The target is a phosphorylase from Lactobacillaceae, and the sequence here may be just one domain of it. The site is an exposed β-strand edge with a helix on either side, one from each end of the chain.

Target sequence: MLDWLISYGVEQVLAFGNAGALIDLPENAMLISIRALRDEGTSFHYIKPGQFVDLQSAFLDQIEDILNELGQTYAEITTWTTDGFFRETPRKVKEFRQLGAAMVEMECAGMAACAQFRKIDFAPILFAADSLADVLHYDYRSWGAQAHRLGLGIGAQVLAKL

The starting design, an 88-residue minibinder: MGIFALFWLHPDNQVSVLASDFDSDNPDEGVEVIPPPSDSPDDLDKAFAKLKKLAGGDEEVIKALEELKSKIKPERLPNGKVKFVLVR

Structure prediction before any mutation:
Amino acid sequence: MLDWLISYGVEQVLAFGNAGALIDLPENAMLISIRALRDEGTSFHYIKPGQFVDLQSAFLDQIEDILNELGQTYAEITTWTTDGFFRETPRKVKEFRQLGAAMVEMECAGMAACAQFRKIDFAPILFAADSLADVLHYDYRSWGAQAHRLGLGIGAQVLAKL
Amino acid sequence: MGIFALFWLHPDNQVSVLASDFDSDNPDEGVEVIPPPSDSPDDLDKAFAKLKKLAGGDEEVIKALEELKSKIKPERLPNGKVKFVLVR
């Protein structure tokens, strides 16, 4: 998907997504990923091996400045990016929490690595879904439907001020 | 679990938005919002009508979309197509 966007000459990407919480967070808490733990293959196609992709950038600072101007509350976190999401075990959750992850999702490390390789600005904003246990065992009706509308509205407001 | 909206800029301040249709039976049928260049200046209005539908009546989201739309200008290209440019 991101490589498809590059063919259109994209220079800056602001992305919104849902992610599972690994710590106790309010429902639909807004979280900015400054670091992504690489438990997936995609990022290794783009940048050298390593445990993390660093997402800190001047673009991310600009996004945060705009969010502050809008009065939006957010926290900076480390996310765990995995391509084996449905194979998450208590042991893996414990390991990645000990490495500092507050969230788990499937795209951030790969997209950030691609953006770094292609020299594109990329900023992911994540909304907390229910806990990982809720994601695996509960009816998806309680998931981030509100987060989709929040992301659309906040995205429009941020883009208007870039 | 995953990305549900992307907002991006092109080198000439063109804007593209890809958003998931939360009300669709198939959530992978996202709304493709502004592929440049466009055939018609009306395509901006049509794209924003779709975005407002995704807002689900949320007045704050609708207001944010209208403000964003007010900053996007159509430019007719020599080949008769239109690009949409965010005025910074």

The binder's first strand pairs with that edge, making backbone hydrogen bonds along the target from E11 to N18. Its second helix lies against the target's C-terminal helix, from R149 to A160. All structures and changes in binding here come from computation, not measurement.

The first candidate carries L65F, and predicted binding holds. L65, in the binder's second helix, rests on target L152. Phenylalanine keeps that contact and also reaches target A156, while binder L54 takes over from V61 against L152. The spot seems to accept either hydrophobic side chain, and the starting design stays.

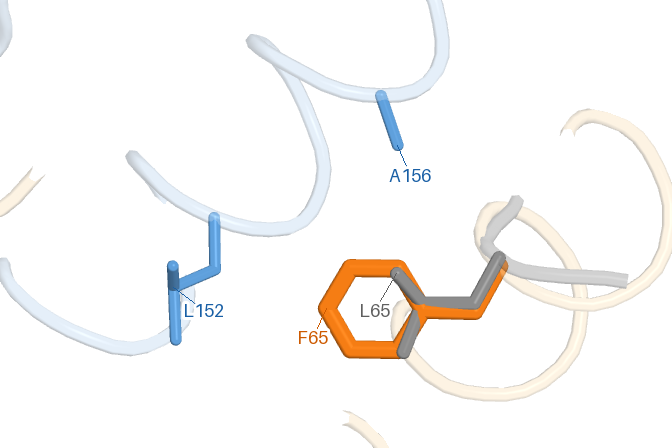
L65F beside target L152 and A156, with the old side chain in gray, the new one in orange and target residues in blue. Only one of the repeated predictions is pictured each time, with dashes for its possible hydrogen bonds; the text follows the consensus of the predictions, so the two can differ.

Following F7P+L54F+V61I, the binder is predicted to bind more weakly. F7 hydrogen-bonds to the backbone of target L14 and sets its ring among target F16, L152, G155 and L159. Proline keeps none of this, the binder shifts, and G2 loses its backbone bond to target N18. F54 gains contact with target H148 and L152, and I61 keeps valine's partners. Proline has no amide hydrogen for strand pairing, so it is the likeliest cause, though it isn't tested alone.

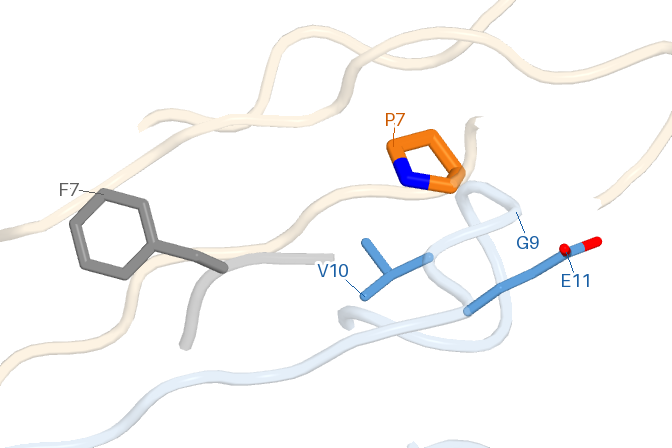
F7P with target G9, V10 and E11, the old binder laid onto the new pose.

With L65R, the binder is expected to bind far more weakly than the best design so far. Leucine lies against target L152, whereas the arginine variant cannot be placed reliably on the target at all. A charge is presumably hard to accommodate in a greasy spot that suits both leucine and phenylalanine.

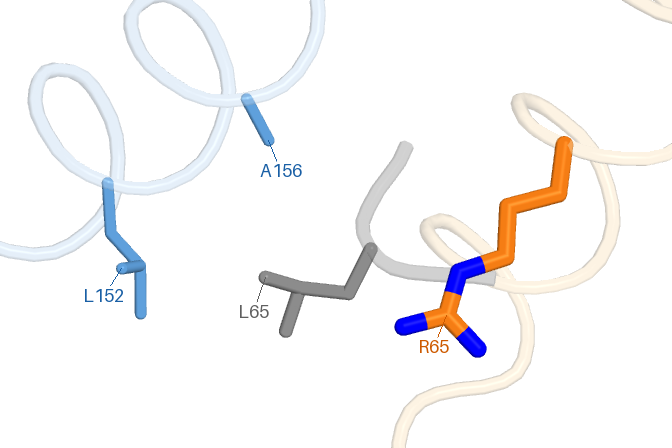
L65R laid onto the earlier design's pose, near target L152 and A156.

For L86I, computed binding is about unchanged. Both isomers touch target L159 from the binder's fifth strand, so moving the branch point appears to matter little. The starting design is still the reference.

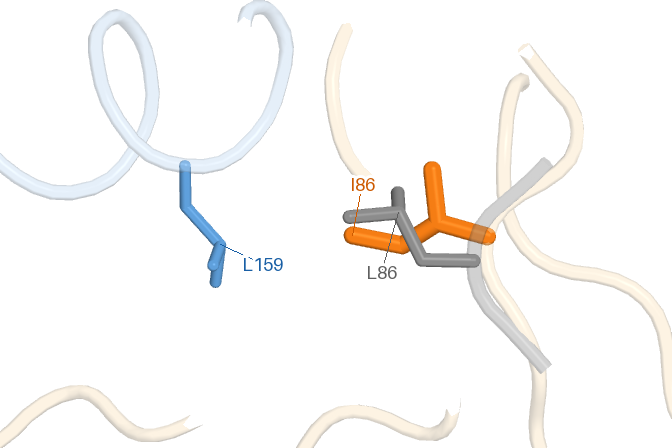
L86I next to target L159.

After P37E, the binder is predicted to bind more strongly. Neither residue makes a lasting target contact from this loop in these models, and the only gain is elsewhere, between binder M1 and target A19. The contacts don't really explain the improvement. P37E is carried forward.

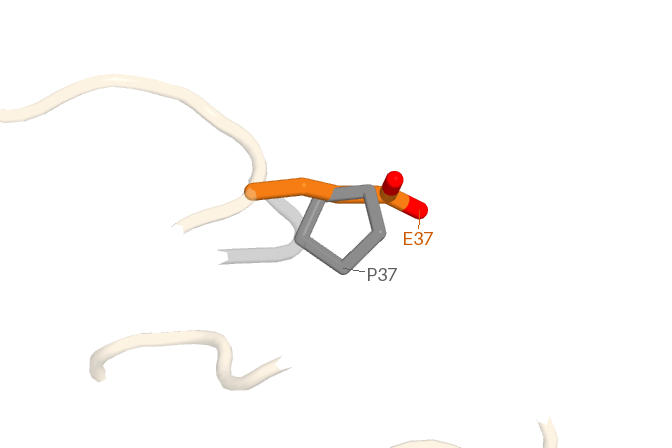
P37E, with no target residue close enough to be drawn.

M1S, tried on that background, gives about the same modelled affinity as the best design so far. The binder's methionine touches target A19, F85, V104, E105, V135 and W143, while serine only grazes target E107. A chain end can look well packed and apparently contribute little, perhaps because it is mobile. Methionine stays.

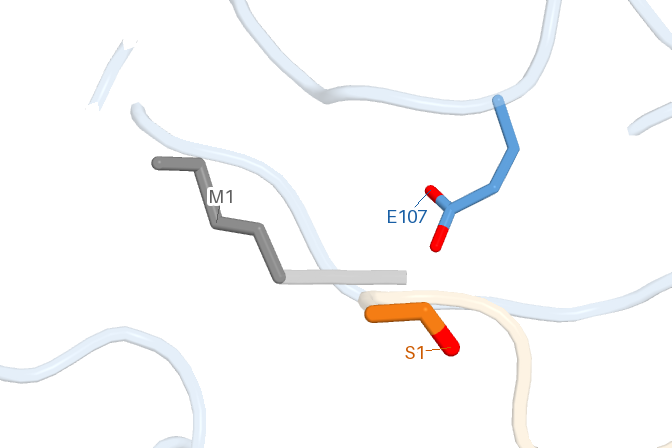
M1S near target E107, the old binder laid onto the new pose.

Next is P27K+D58N+L65P, and predicted binding worsens sharply. Beforehand, loop residue P27 has no stable target contact, D58 just brushes target R149, and L65 sits on target L152. Afterwards there is no trustworthy arrangement of the complex to inspect. A proline within the second helix could well distort it, but the two loop mutations can't be excluded.

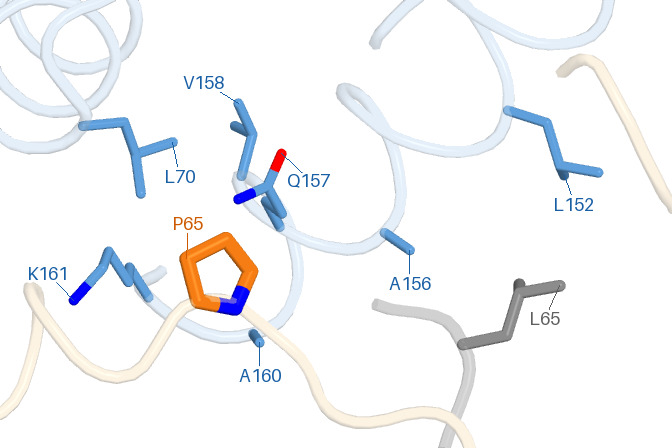
L65P laid onto the earlier design's pose, with target residues including L152, A156, Q157 and A160.

Following W8A, predicted binding is far stronger. The tryptophan, on the binder's pairing strand, touches target L5, V10 and V13, and alanine keeps only L5. Its neighbours gain, though: binder L6 now reaches target L5 and V13, and binder L18 also meets target L5. A reasonable inference is that the indole is too bulky here, and removing it lets the sheet settle against the target's N-terminal helix. The best design so far now carries W8A+P37E.

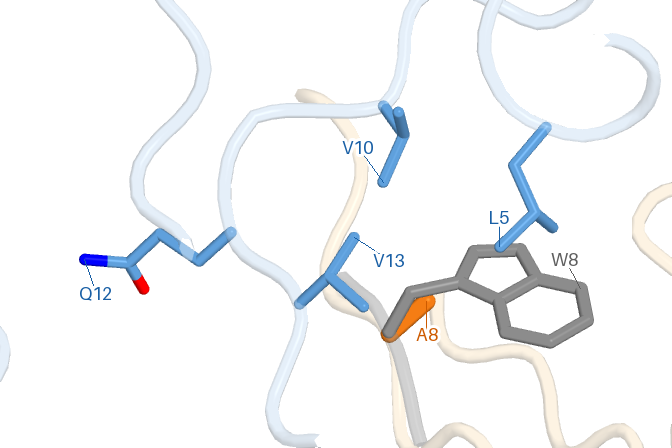
W8A among target L5, V10, Q12 and V13.

On this new background, M1S is computed to bind about as strongly as the best design so far. Methionine's packing against target A19, F85 and W143 gives way to glancing contact with target M106 and Y140, and binder A55 gains a backbone hydrogen bond to target R149. Again the large side chain seems dispensable, but the mutation is not adopted.

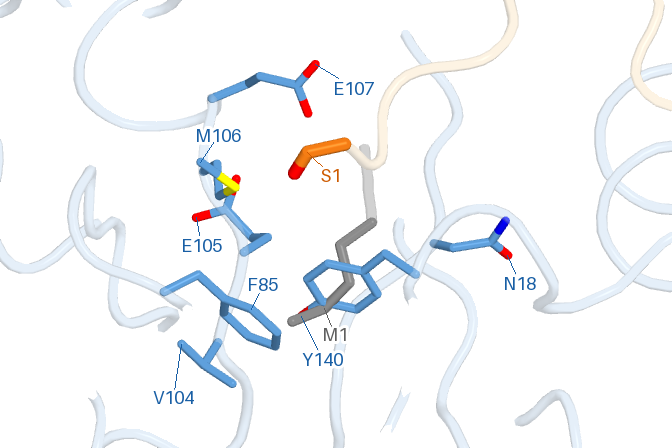
M1S with surrounding target residues, including F85, M106 and Y140.

With F4L+A8G+A55D, predicted binding drops a long way. F4 fills a pocket formed by target F16, G17, N18, F127, A147, H148 and G151. Leucine keeps the backbone bond to F16 but packs against only G17, A147 and H148. Binder G8 loses alanine's contact with target L5, and binder L9 comes away from target L159 and L162. D55, like alanine, hardly meets the target. An underfilled pocket and a strand loosened by glycine could both contribute.

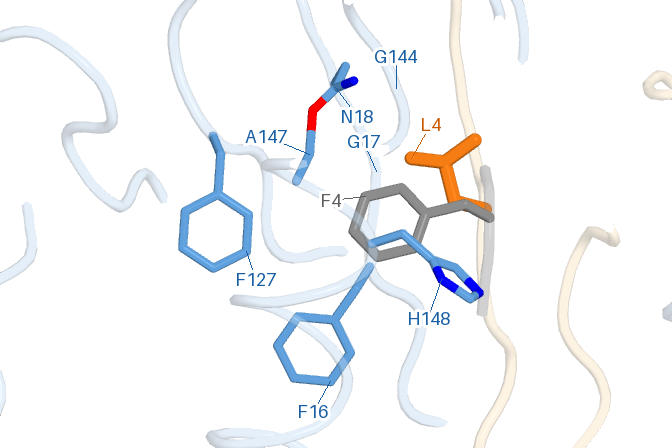
F4L with target residues including F16, F127, A147 and H148.

After V17I, the binder is expected to bind as strongly as before. The extra carbon on the second strand turns a marginal contact with target L159 into proper packing. Binder F7, L9, V15 and L68 already gather around that leucine, which may leave little to gain, and valine is retained.

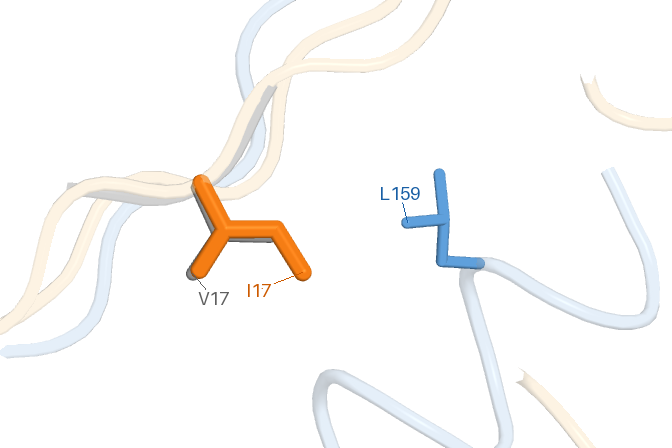
V17I next to target L159.

The candidate with F4L+L6Y+H10L is predicted to bind more weakly than the best design so far. L4 again loses the ring's packing against target F16, N18, F127 and G151. Y6 trades target L5 for M111, and L10 still touches target Y8 and V10 but cannot make histidine's hydrogen bond to the Y8 backbone. Both weaker candidates containing F4L point toward the pocket, although neither isolates it.

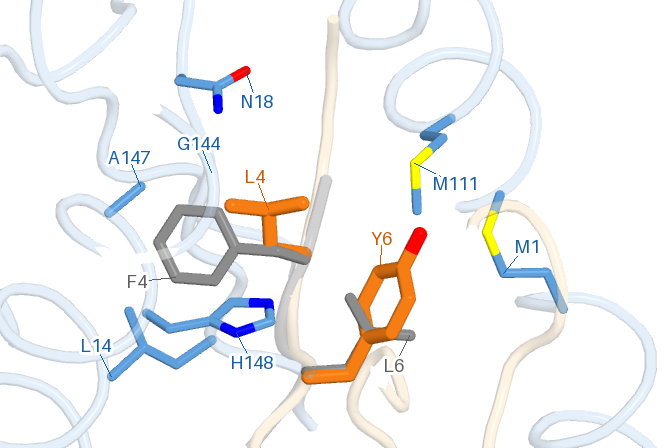
F4L and L6Y with target residues including M1, M111, A147 and H148.

Taking F4E alone, computed binding worsens. The backbone bond to target F16 survives, but all of the ring's packing disappears, and binder V61 also loses target R149. This is direct evidence that the side chain at position 4 matters, probably because a carboxylate neither fills this largely nonpolar pocket nor gives up its water easily.

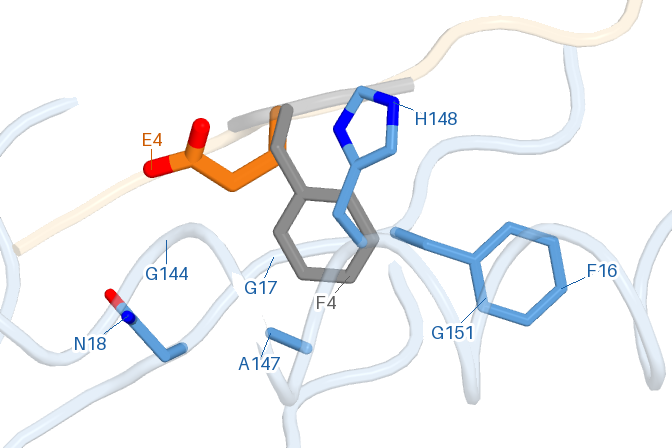
F4E with target residues including F16, N18, H148 and G151.

Following H10Y+E37Q+R88V, modelled binding is about as strong as before. Y10 lies along target Y8, G9 and V10 without histidine's hydrogen bond. E37 touches target Y8 in the current design, and glutamine does likewise. V88 gives up arginine's packing and hydrogen bond with target L162. Unless the effects cancel, neither those bonds nor the charge at binder position 37 is essential. None of these mutations is kept.

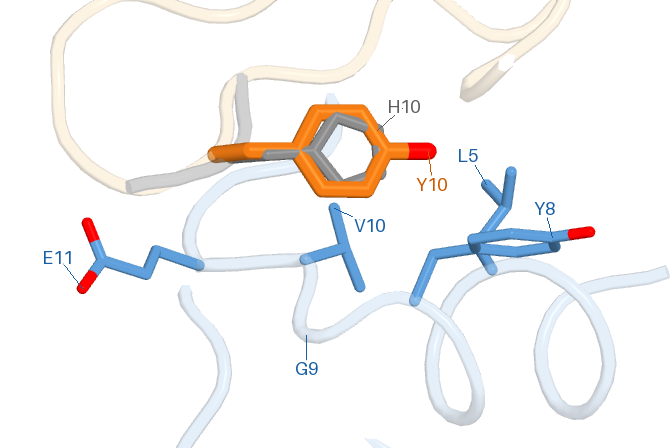
H10Y beside target L5, Y8, G9, V10 and E11.

With F22P, the binder is predicted to match the best design so far. The phenylalanine leans on target H148 from a loop, while proline only skims it, and binder L18 loses target L5. A loop can plausibly take proline more easily than a paired strand or a helix can. The design stays as it is.

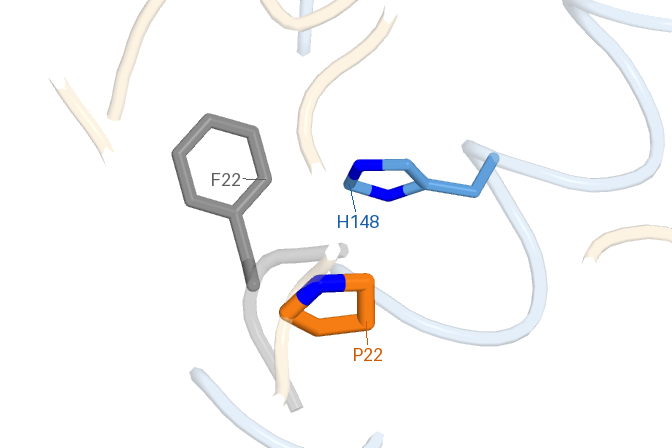
F22P next to target H148.

For F22Y at the same position, computed binding holds. Tyrosine keeps target H148 and adds target A145, to no clear benefit, so it isn't adopted. Since removing the ring and extending it give similar results, this contact looks peripheral.

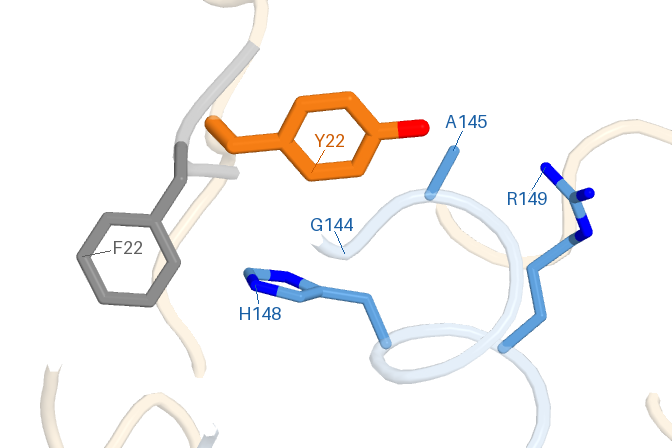
F22Y beside target G144, A145, H148 and R149.

After H10L, expected affinity is about the same. Leucine preserves the packing against target Y8 and V10 and drops the hydrogen bond to the Y8 backbone, which again appears optional. Histidine stays. This also suggests that the loss with F4L+L6Y+H10L comes mainly from position 4, position 6 or both.

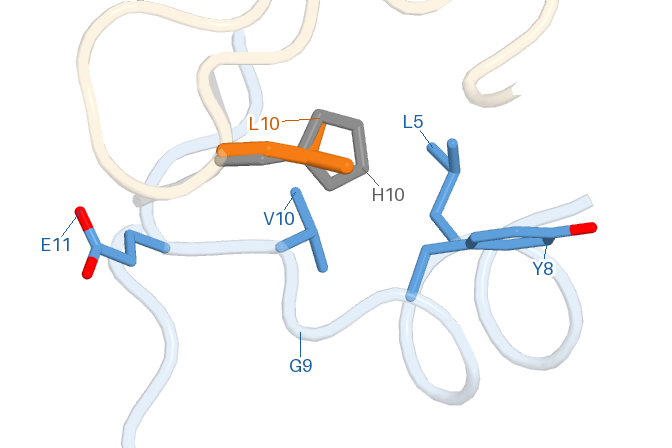
H10L beside target L5, Y8, G9, V10 and E11.

The candidate with M1S+F22P+G30L is predicted to bind more strongly than the best design so far. S1 gives up methionine's packing for faint contacts, and P22 rests on target H148 as phenylalanine does. Where G30 has no regular partner, L30 reaches from its loop to the target's M1. Binder I3 now touches that methionine too, while binder L6 loses target L5. M1S and F22P are each neutral alone, so the new hydrophobic contact from L30 is the likeliest explanation, though the mutations may act together. All three are kept.

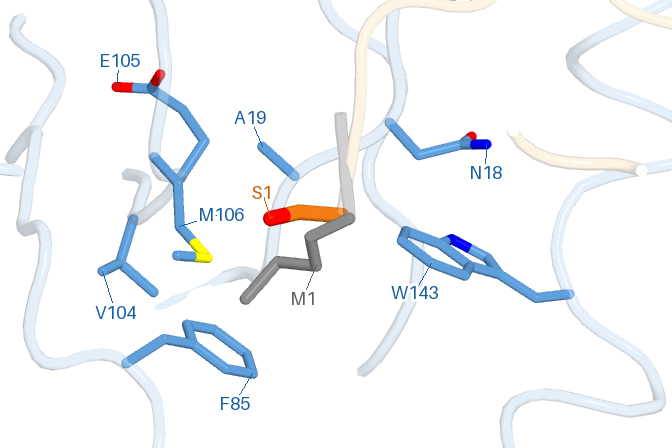
M1S with target residues including N18, A19, V104, E105 and M106.

That makes M1S+W8A+F22P+G30L+P37E the best design overall, with a confidently modelled interface and far stronger predicted binding than the start.

Its sequence: SGIFALFALHPDNQVSVLASDPDSDNPDELVEVIPPESDSPDDLDKAFAKLKKLAGGDEEVIKALEELKSKIKPERLPNGKVKFVLVR

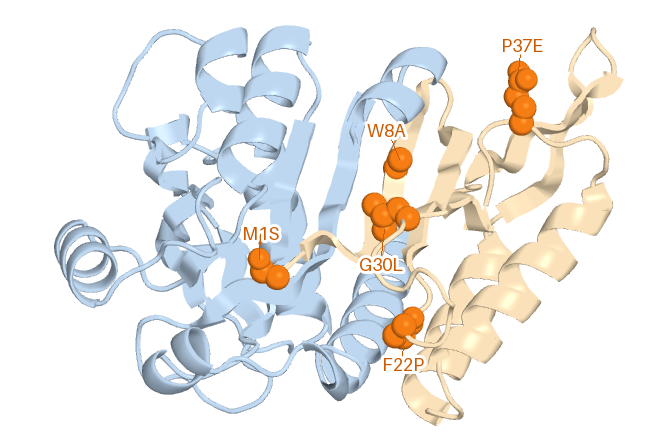
The whole final complex, with the target in pale blue, the binder in pale orange and side chains that differ from the start as orange spheres.

For this target, the predictions favor a binder strand, positions 2 to 9, that pairs with the target's edge from N18 to E11. On the face toward the target's C-terminal helix, they favor phenylalanine at position 4, filling the pocket by target F16, F127 and H148. F7 and L9 extend that hydrophobic face toward target L152 and L159, though neither is tested alone. On the opposite face, position 8 does much better with alanine than with tryptophan. Glycine there appears only in a much poorer combination, so smaller still is not a safe bet.

The binder's second helix covers target L152 to A160 with nonpolar side chains at 61, 64 and 68, and position 65 is best kept hydrophobic, as leucine or phenylalanine. In the loops, the predictions favor glutamate over proline at 37 and probably leucine at 30, against the target's M1. Binder positions 1, 10, 17, 22 and 86 tolerate the substitutions tried. What to avoid is glutamate at 4, arginine at 65 and tryptophan at 8, along with, on the weaker evidence of combined mutations, leucine at 4 and proline at 7 or 65.